Mutating a minibinder against an Mbt repeat protein

A tryptophan on a loop, with a phenylalanine and a tyrosine nearby, is the most distinctive residue of this site on an Mbt repeat protein from Strongyloidea. Nothing here rests on binding measurements: structures and outcomes alike are predictions.

Target sequence: KGEDPPFAPDDVTPDKIRSWNANENVSLGWKKGMRFELMDPLAQMFNELRVASVLEVLKGGYLRVGMDGPDVETECIPLHCTSPFMFPVGYARKYNIHLEGPNDTESFDWNDYLQQSGAVAAPEYLFRRTPERAYMDHFQVSVIGAKLEASDMCENHLVCPATVAAHKGRLLQIHFDGWEDSYDQLFDVQYVHVSQIIRIL

Starting minibinder, 75 residues: MDLKEDMKELKERLEVVKKEAGDDKSFKRLEKAAEKFFKEVEENLDKNPNMGPIFYIRLINFPEVLEAFVKFNLQ

A model of the two together, with the target as the first chain:
């Protein structure tokens, strides 16, 4: 047992994350080359998904992933395979979320893209992230019109009132009261519950 | 914890990791995203303090990605 660096993540095992998922059958069947849709965790706004690739399968359930385009191999990030930021192919279209592709996004077609690239979509069973318990518990947060507050964790405990404006599968569209709808952001319901930054009123 | 102090800590962590990461393009991407985020906060928070909570939700992802990068790219 050595000293951990201050920045090292705890080893996040499938069991730790599977507390959202009561299903012990979650598999680590991810493979290099699989395609999926990514909510970029480093984005300035959480309002779109990106066409993405698995570039490498790492130890401990981690994946090196990139957003498809000319720099996909070199501008990549590691994410755990159970990350709330990963979605199956077709998710954006199903829930009317903007999908940014490597080219013209208005005409992007997954079937054409997969055929031309020779890639396969990551199978949907790899994205079974929403446990049955979380569905039952997230009802309070997912009710359209529900009031929330977001805390900046500052000394003065400033809060930003917010409202659930919609839900798009496991994503909640959060409207920040008093701001334009263009500032609405999409948050995974499980991420909302565990962050403790957003509280139900 | 607060937004400005956690941002300062993140800035300091990024500088430390930069010395080992050098020209690693994954780190450069993380660094550029953080710099853009810091600029947005610095330009807007005083005018709109109510944005603090919104900025904090975005902040928390950077340390998590940085820690994973250190674990898997700099070992």
């Amino acid at each position: 047992k050595g000293e951990d660096p201050p920045f090292a993540p705890d080893d996040v095992t499938p069991d730790k994350i599977r507390s959202w998922n009561a299903n012990e059958n979650v598999s680590l069947g991810w493979k290099k080359g699989m395609r999926f849709e990514l909510m970029d965790p480093l984005a300035q706004m959480f309002n779109e998904l990106r066409v993405a690739s698995v570039l490498e399968v790492l130890k401990g359930g981690y994946l090196r992933v990139g957003m498809d385009g000319p720099d996909v191999e070199t501008e990549c990030i590691p994410l755990h395979c159970t990350s709330p930021f990963m979605f199956p192919v077709g998710y954006a279209r199903k829930y009317n979320i903007h999908l940014e592709g490597p080219n013209d996004t208005e005409s992007f077609d997954w079937n054409d893209y997969l055929q031309q690239s020779g890639a396969v979509a990551a199978p949907e069973y790899l994205f079974r992230r929403t446990p049955e318990r979380a569905y039952m518990d997230h009802f309070q947060v997912s009710v359209i019109g529900a009031k929330l507050e977001a805390s900046d964790m500052c000394e003065n405990h400033l809060v930003c009132p917010a409202t659930v404006a919609a839900h798009k599968g496991r994503l909640l569209q959060i409207h920040f009261d008093g701001w334009e709808d263009s500032y609405d952001q999409l948050f995974d319901v499980q991420y909302v519950h565990v962050s403790q930054i957003i509280r139900i009123l | 914890m607060d937004l400005k102090e956690d941002m300062k800590e993140l800035k300091e962590r990024l500088e430390v990791v930069k010395k080992e990461a050098g020209d690693d393009k994954s780190f450069k991407r993380l660094e550029k995203a953080a710099e853009k985020f810091f600029k947005e906060v610095e330009e807007n928070l005083d005018k709109n303090p109510n944005m603090g909570p919104i900025f904090y939700i975005r902040l928390i992802n950077f340390p998590e990605v940085l820690e994973a990068f250190v674990k898997f790219n700099l070992q």

That tryptophan is the target's W179. The starting binder lays helix 3 across the site, from W179 past P41 and L42 to L58 and Y62 of the target, while helix 2 meets the target's D40, L42 and E75. Each step mutates the running best and is compared with it.

1. What comes of I to F at position 54, in helix 3? The design is expected to be a stronger binder. I54 lies against the target's C160 and F176, whereas F54 leaves C160, keeps F176 and reaches W179 and Y183. A flat ring probably suits this aromatic cluster better than a branched aliphatic chain does. The mutation is carried forward in the new running best.

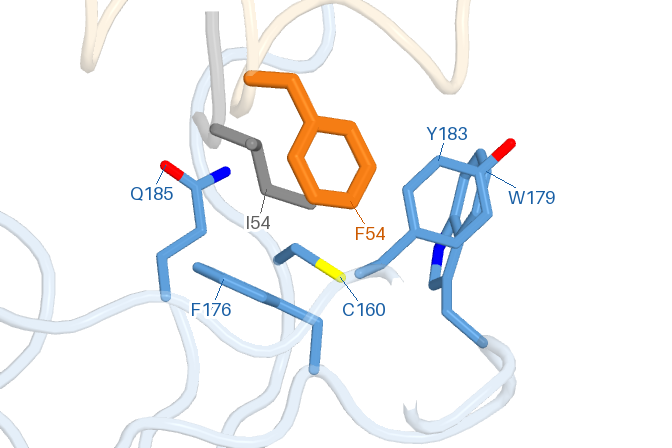
I to F at position 54, with the old side chain gray, the new one orange, and target residues including F176, W179 and Y183 blue. These views use one predicted model apiece and draw its polar contacts as dashes; the description keeps to bonds found in a majority of the models.

2. How does V to F at position 65, further along helix 3, fare? A much weaker binder is expected, so V65 stays. The valine sits against the target's P41, L42 and I77. Phenylalanine trades L42 for L79, and the binder's R29 also loses L42. The patch is hydrophobic, but the ring may be too bulky to settle into it.

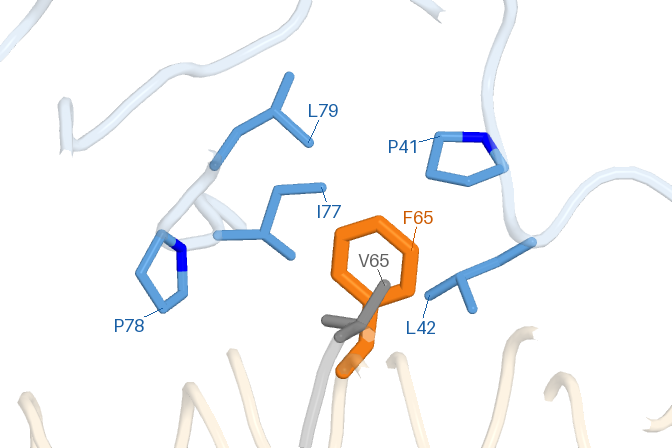
V to F at position 65, beside the target's P41, L42, I77 and L79.

3. What about L to F at position 10 with E to I at position 64? Predicted binding is about the same, and neither is kept. Position 10, in helix 1, makes no lasting contact with the target in either form. In helix 3, I64 still rests on the target's Y191 but lacks the glutamate's hydrogen bond to H193, which suggests that this bond adds little.

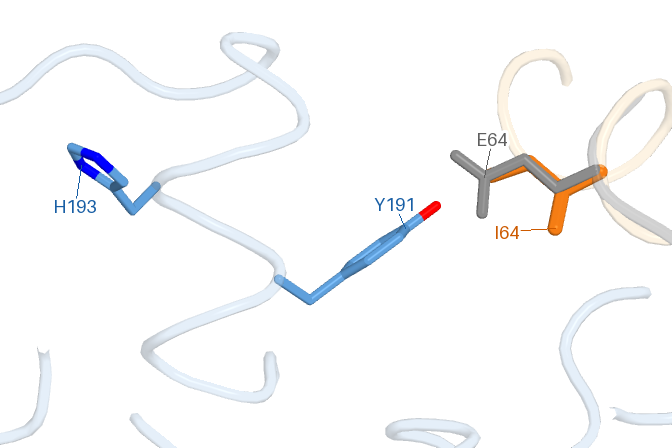
E to I at position 64, beside the target's Y191 and H193.

4. What follows from L to V at position 3 and Y to A at position 56? The pair is expected to make a much weaker binder and is dropped. V3, in helix 1, grazes the target's D152, where L3 has no stable contact. In helix 3, Y56 brushes the target's I197, while A56 lies against D152. Further off, the binder's V65 and F72 lose the target's I77 and Y62, respectively. Smaller side chains might alter how helix 3 sits, but the local contacts do not explain the drop, and neither mutation is tested alone.

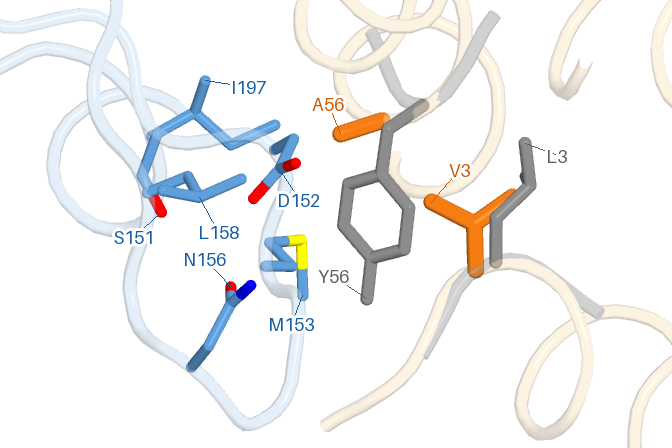
Y to A at position 56 and L to V at position 3, with the target's D152, M153 and I197.

5. Where do N to S at position 61 and E to R at position 64, both in helix 3, lead? The design is expected to bind about as well as the running best, which stays. Like the asparagine, S61 hydrogen bonds to the backbone of the target's P41, though it loses F85. The binder's new R64 hydrogen bonds to the target's Y191 and H193. The binder also shifts, gaining contact with the target's T74 and losing the salt bridge from its own D24 to the target's R64. These gains and losses may offset each other.

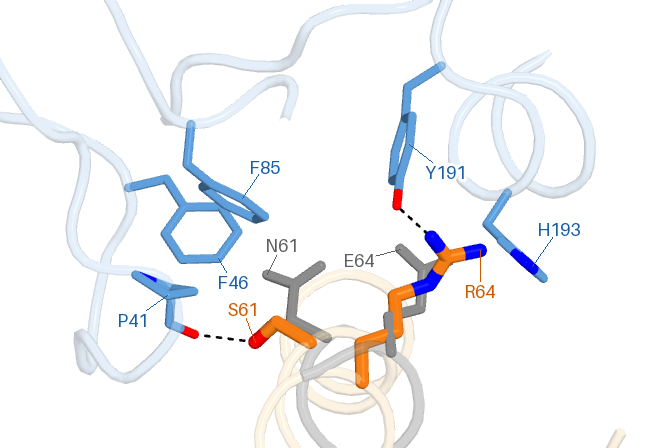
N to S at position 61 and E to R at position 64, with the target's P41, F85, Y191 and H193.

6. What does E to L at position 64 do by itself? It leaves predicted binding essentially unchanged and is not adopted. The leucine only skims the target's F85 and Y191, in place of the glutamate's firmer contact with Y191 and hydrogen bond to H193. This isolated mutation is better evidence that the glutamate is dispensable.

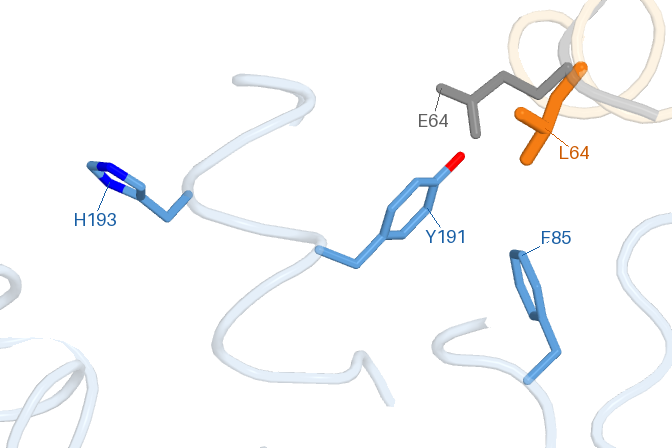
E to L at position 64, near the target's F85, Y191 and H193.

7. How does the design respond to D to W at position 24, in the loop before helix 2? It is expected to be a far weaker binder, and D24 stays. The aspartate forms a salt bridge with the target's R64, while tryptophan finds no lasting partner. Step 5 loses that bridge without a net cost, so its loss alone is an unlikely explanation. Here the binder's N61 also loses its hydrogen bond to the target's P41, hinting that the bulky residue disturbs the wider fit.

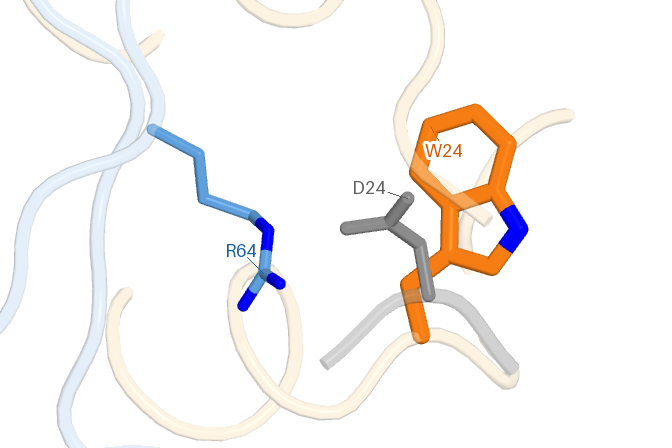
D to W at position 24, with the target's R64.

8. What happens with N to L at position 61? The prediction is a much weaker binder, so the mutation is discarded. Leucine touches the target's F46, F85 and Y191, but its side chain cannot hydrogen bond to the P41 backbone as asparagine and serine do. The binder's F54 also parts from the target's W179. Even among aromatic neighbours, this position appears to need a polar group.

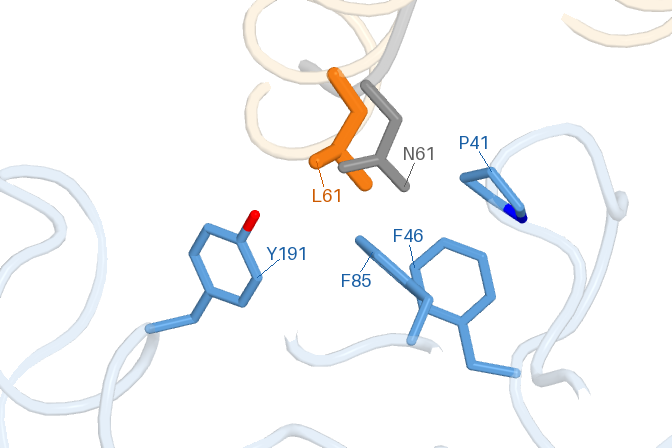
N to L at position 61, among the target's P41, F46, F85 and Y191.

9. What results from R to P at position 29 with E to Y at position 64? This variant is expected to be a much weaker binder and is set aside. R29, in helix 2, forms salt bridges with the target's D40 and E75 and lies along L42 and I77. Proline still touches E75 and I77, but has no charge and tends to disrupt helices. Y64 exchanges the target's Y191 and H193 for F85. Given the earlier tolerance at position 64, proline is the likelier cause, though it is not isolated.

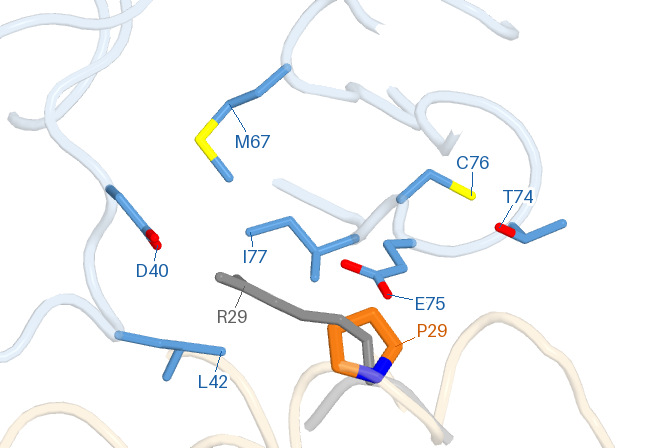
R to P at position 29, with the target's D40, L42, E75 and I77.

10. How do K to S at position 25 and F to T at position 62 fare together? A far weaker binder is expected, and neither is kept. In helix 2, S25 replaces the lysine's glancing contacts with a hydrogen bond to the backbone of the target's T74. In helix 3, T62 gives up the phenylalanine's contact with the target's L42, and neighbouring N61 loses its bond to the target's P41. Lost hydrophobic cover over L42 is a plausible cause, but the two mutations cannot be separated.

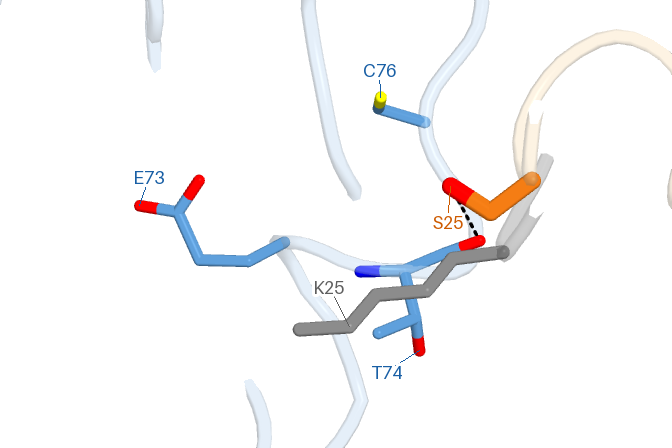
K to S at position 25, beside the target's E73, T74 and C76.

11. What about F to W at position 54? The design is expected to be a much weaker binder, so F54 remains. Phenylalanine nestles against the target's F176, W179 and Y183, whereas tryptophan merely brushes Q44 and Y183. The binder's R29 also loses its salt bridge to the target's E75. With isoleucine and tryptophan both behind phenylalanine, the cluster seems to suit a single ring and lack room for a fused pair.

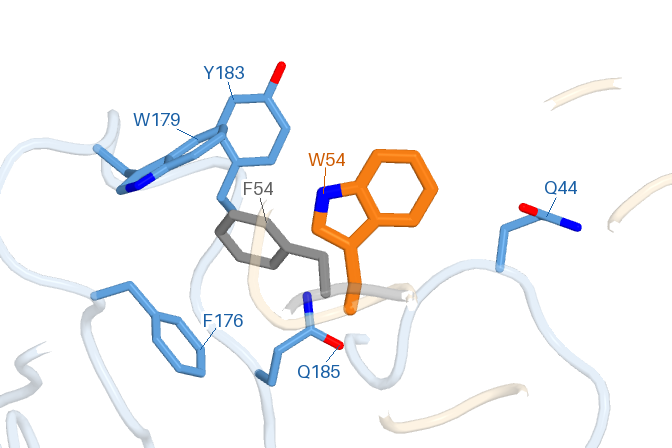
F to W at position 54, with the target's Q44, F176, W179 and Y183.

12. What comes of R to F at position 29 with R to D at position 58? They are expected to give a much weaker binder and are not retained. In the running best, R29 pairs with the target's D40 and E75, while R58, in helix 3, hydrogen bonds to the backbone of the target's Q44 and touches F46. The variant cannot be placed reliably on the target, so its contacts are unknown. Removing both positive charges and adding a negative one probably suits this acidic region poorly.

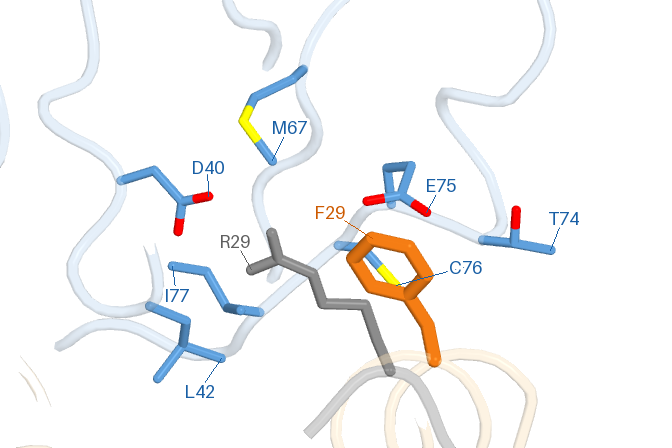
R to F at position 29, with the variant overlaid on the earlier design's pose near the target's D40, L42 and E75.

13. Where do P to I at position 53 and F to V at position 72, at opposite ends of helix 3, lead? The result is expected to be a stronger binder, and both mutations pass into the new running best. P53 touches the target's V159 and C160, while I53 meets A150 and D152. V72 keeps the target's L58 and Y62 but lets go of P78. The binder's D24 and S26 lose their bonds to the target's R64. Isoleucine may fit its surface better, or valine may ease crowding, but neither can be credited alone.

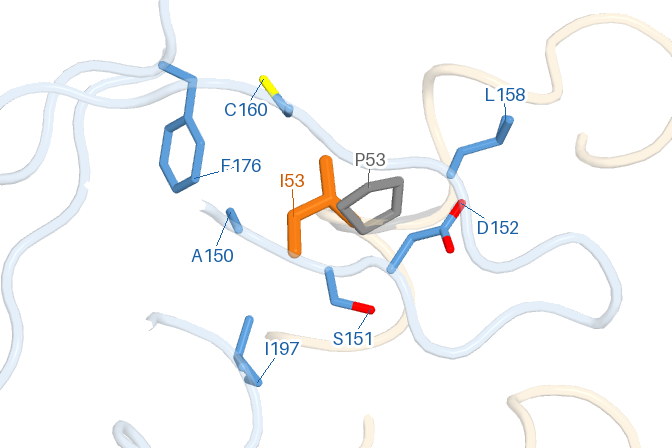
P to I at position 53, with the target's A150, D152 and C160.

14. What do D to M at position 6 and K to I at position 71 bring? Expected binding hardly moves, and the running best stands. Position 6, in helix 1, has no persistent target contact either way. In helix 3, I71 leans on the target's Y62 as the lysine does, suggesting that this contact needs no charge. The binder's Y56 loses the target's I197, and its I60 and E64 lose H193, at no evident cost.

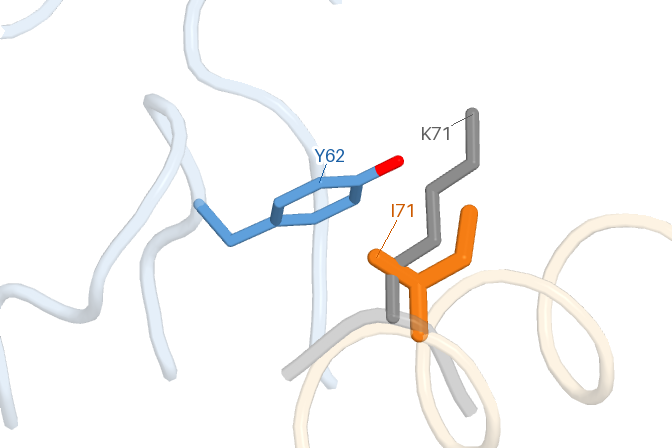
K to I at position 71, beside the target's Y62.

15. How about K to P at position 25 with N to G at position 50? A binder of similar strength is expected, and neither mutation is carried forward. Like the lysine, P25 only grazes the target's E73, T74 and C76. G50 loosens the asparagine's contact with the target's W179, while the binder's Q75 gains a backbone hydrogen bond with the target's K59. Proline and glycine often destabilize helices, but may be tolerated here because they sit near the starts of helices 2 and 3.

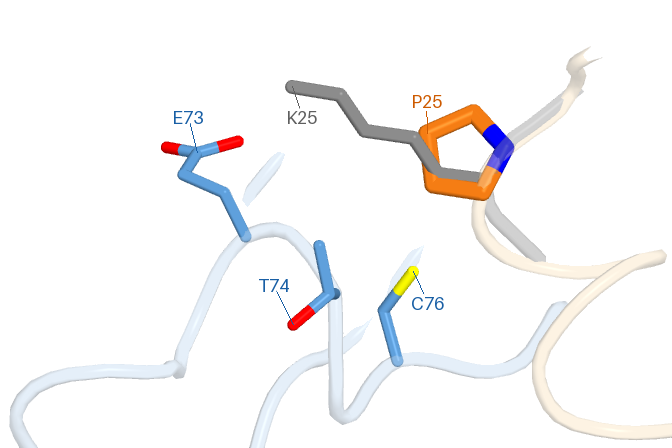
K to P at position 25, near the target's E73, T74 and C76.

16. What happens when D to S at position 2 accompanies K to I at position 71? Predicted binding is level with the running best, which is retained. In the binder's opening loop, D2 rests on the target's C154, whereas S2 just brushes M153. I71 again preserves the contact with the target's Y62. Neither charge appears essential.

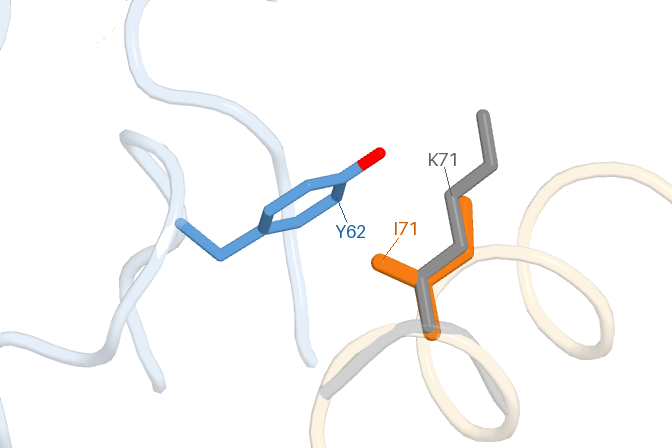
K to I at position 71, shown with the target's Y62.

The overall best is the design from step 13, carrying P to I at position 53, I to F at position 54 and F to V at position 72. It is expected to be a much stronger binder than the start, and its interface is modelled with confidence.

Final sequence: MDLKEDMKELKERLEVVKKEAGDDKSFKRLEKAAEKFFKEVEENLDKNPNMGIFFYIRLINFPEVLEAFVKVNLQ

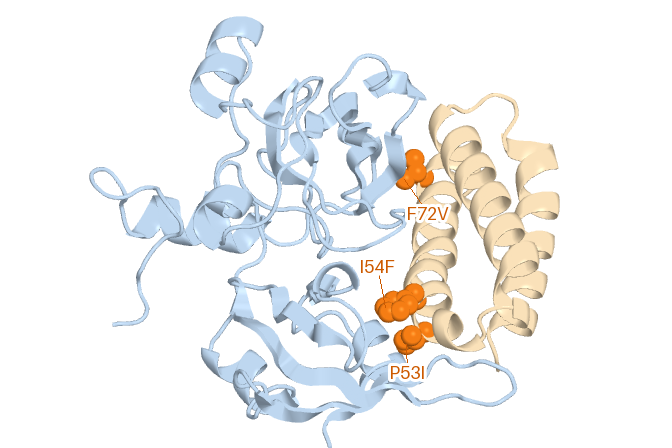
The whole final complex, with the target pale blue, the binder pale orange and the side chains that differ from the start as orange spheres.

What does this target want from a binder? The predictions favor a helix with closely sized hydrophobic side chains and a polar anchor. Single mutations give the clearest evidence: phenylalanine at binder position 54 for the target's F176, W179 and Y183, a compact valine at 65 for its P41, L42 and I77, and a small hydrogen bond donor at 61 for its P41 backbone.

Less directly, paired mutations favor arginine at binder position 29 facing the target's D40 and E75, phenylalanine at 62 over its L42, and the binder's I53 together with V72. They also argue for caution in replacing the binder's L3, Y56 and R58. Binder positions 2, 6, 10, 25, 50, 64 and 71 each accept at least one substitution with little predicted change.

The predictions disfavor oversized rings, namely tryptophan at binder position 24 or 54 and phenylalanine at 65, as well as leucine at 61 and combinations that remove the arginine facing the target's acidic patch.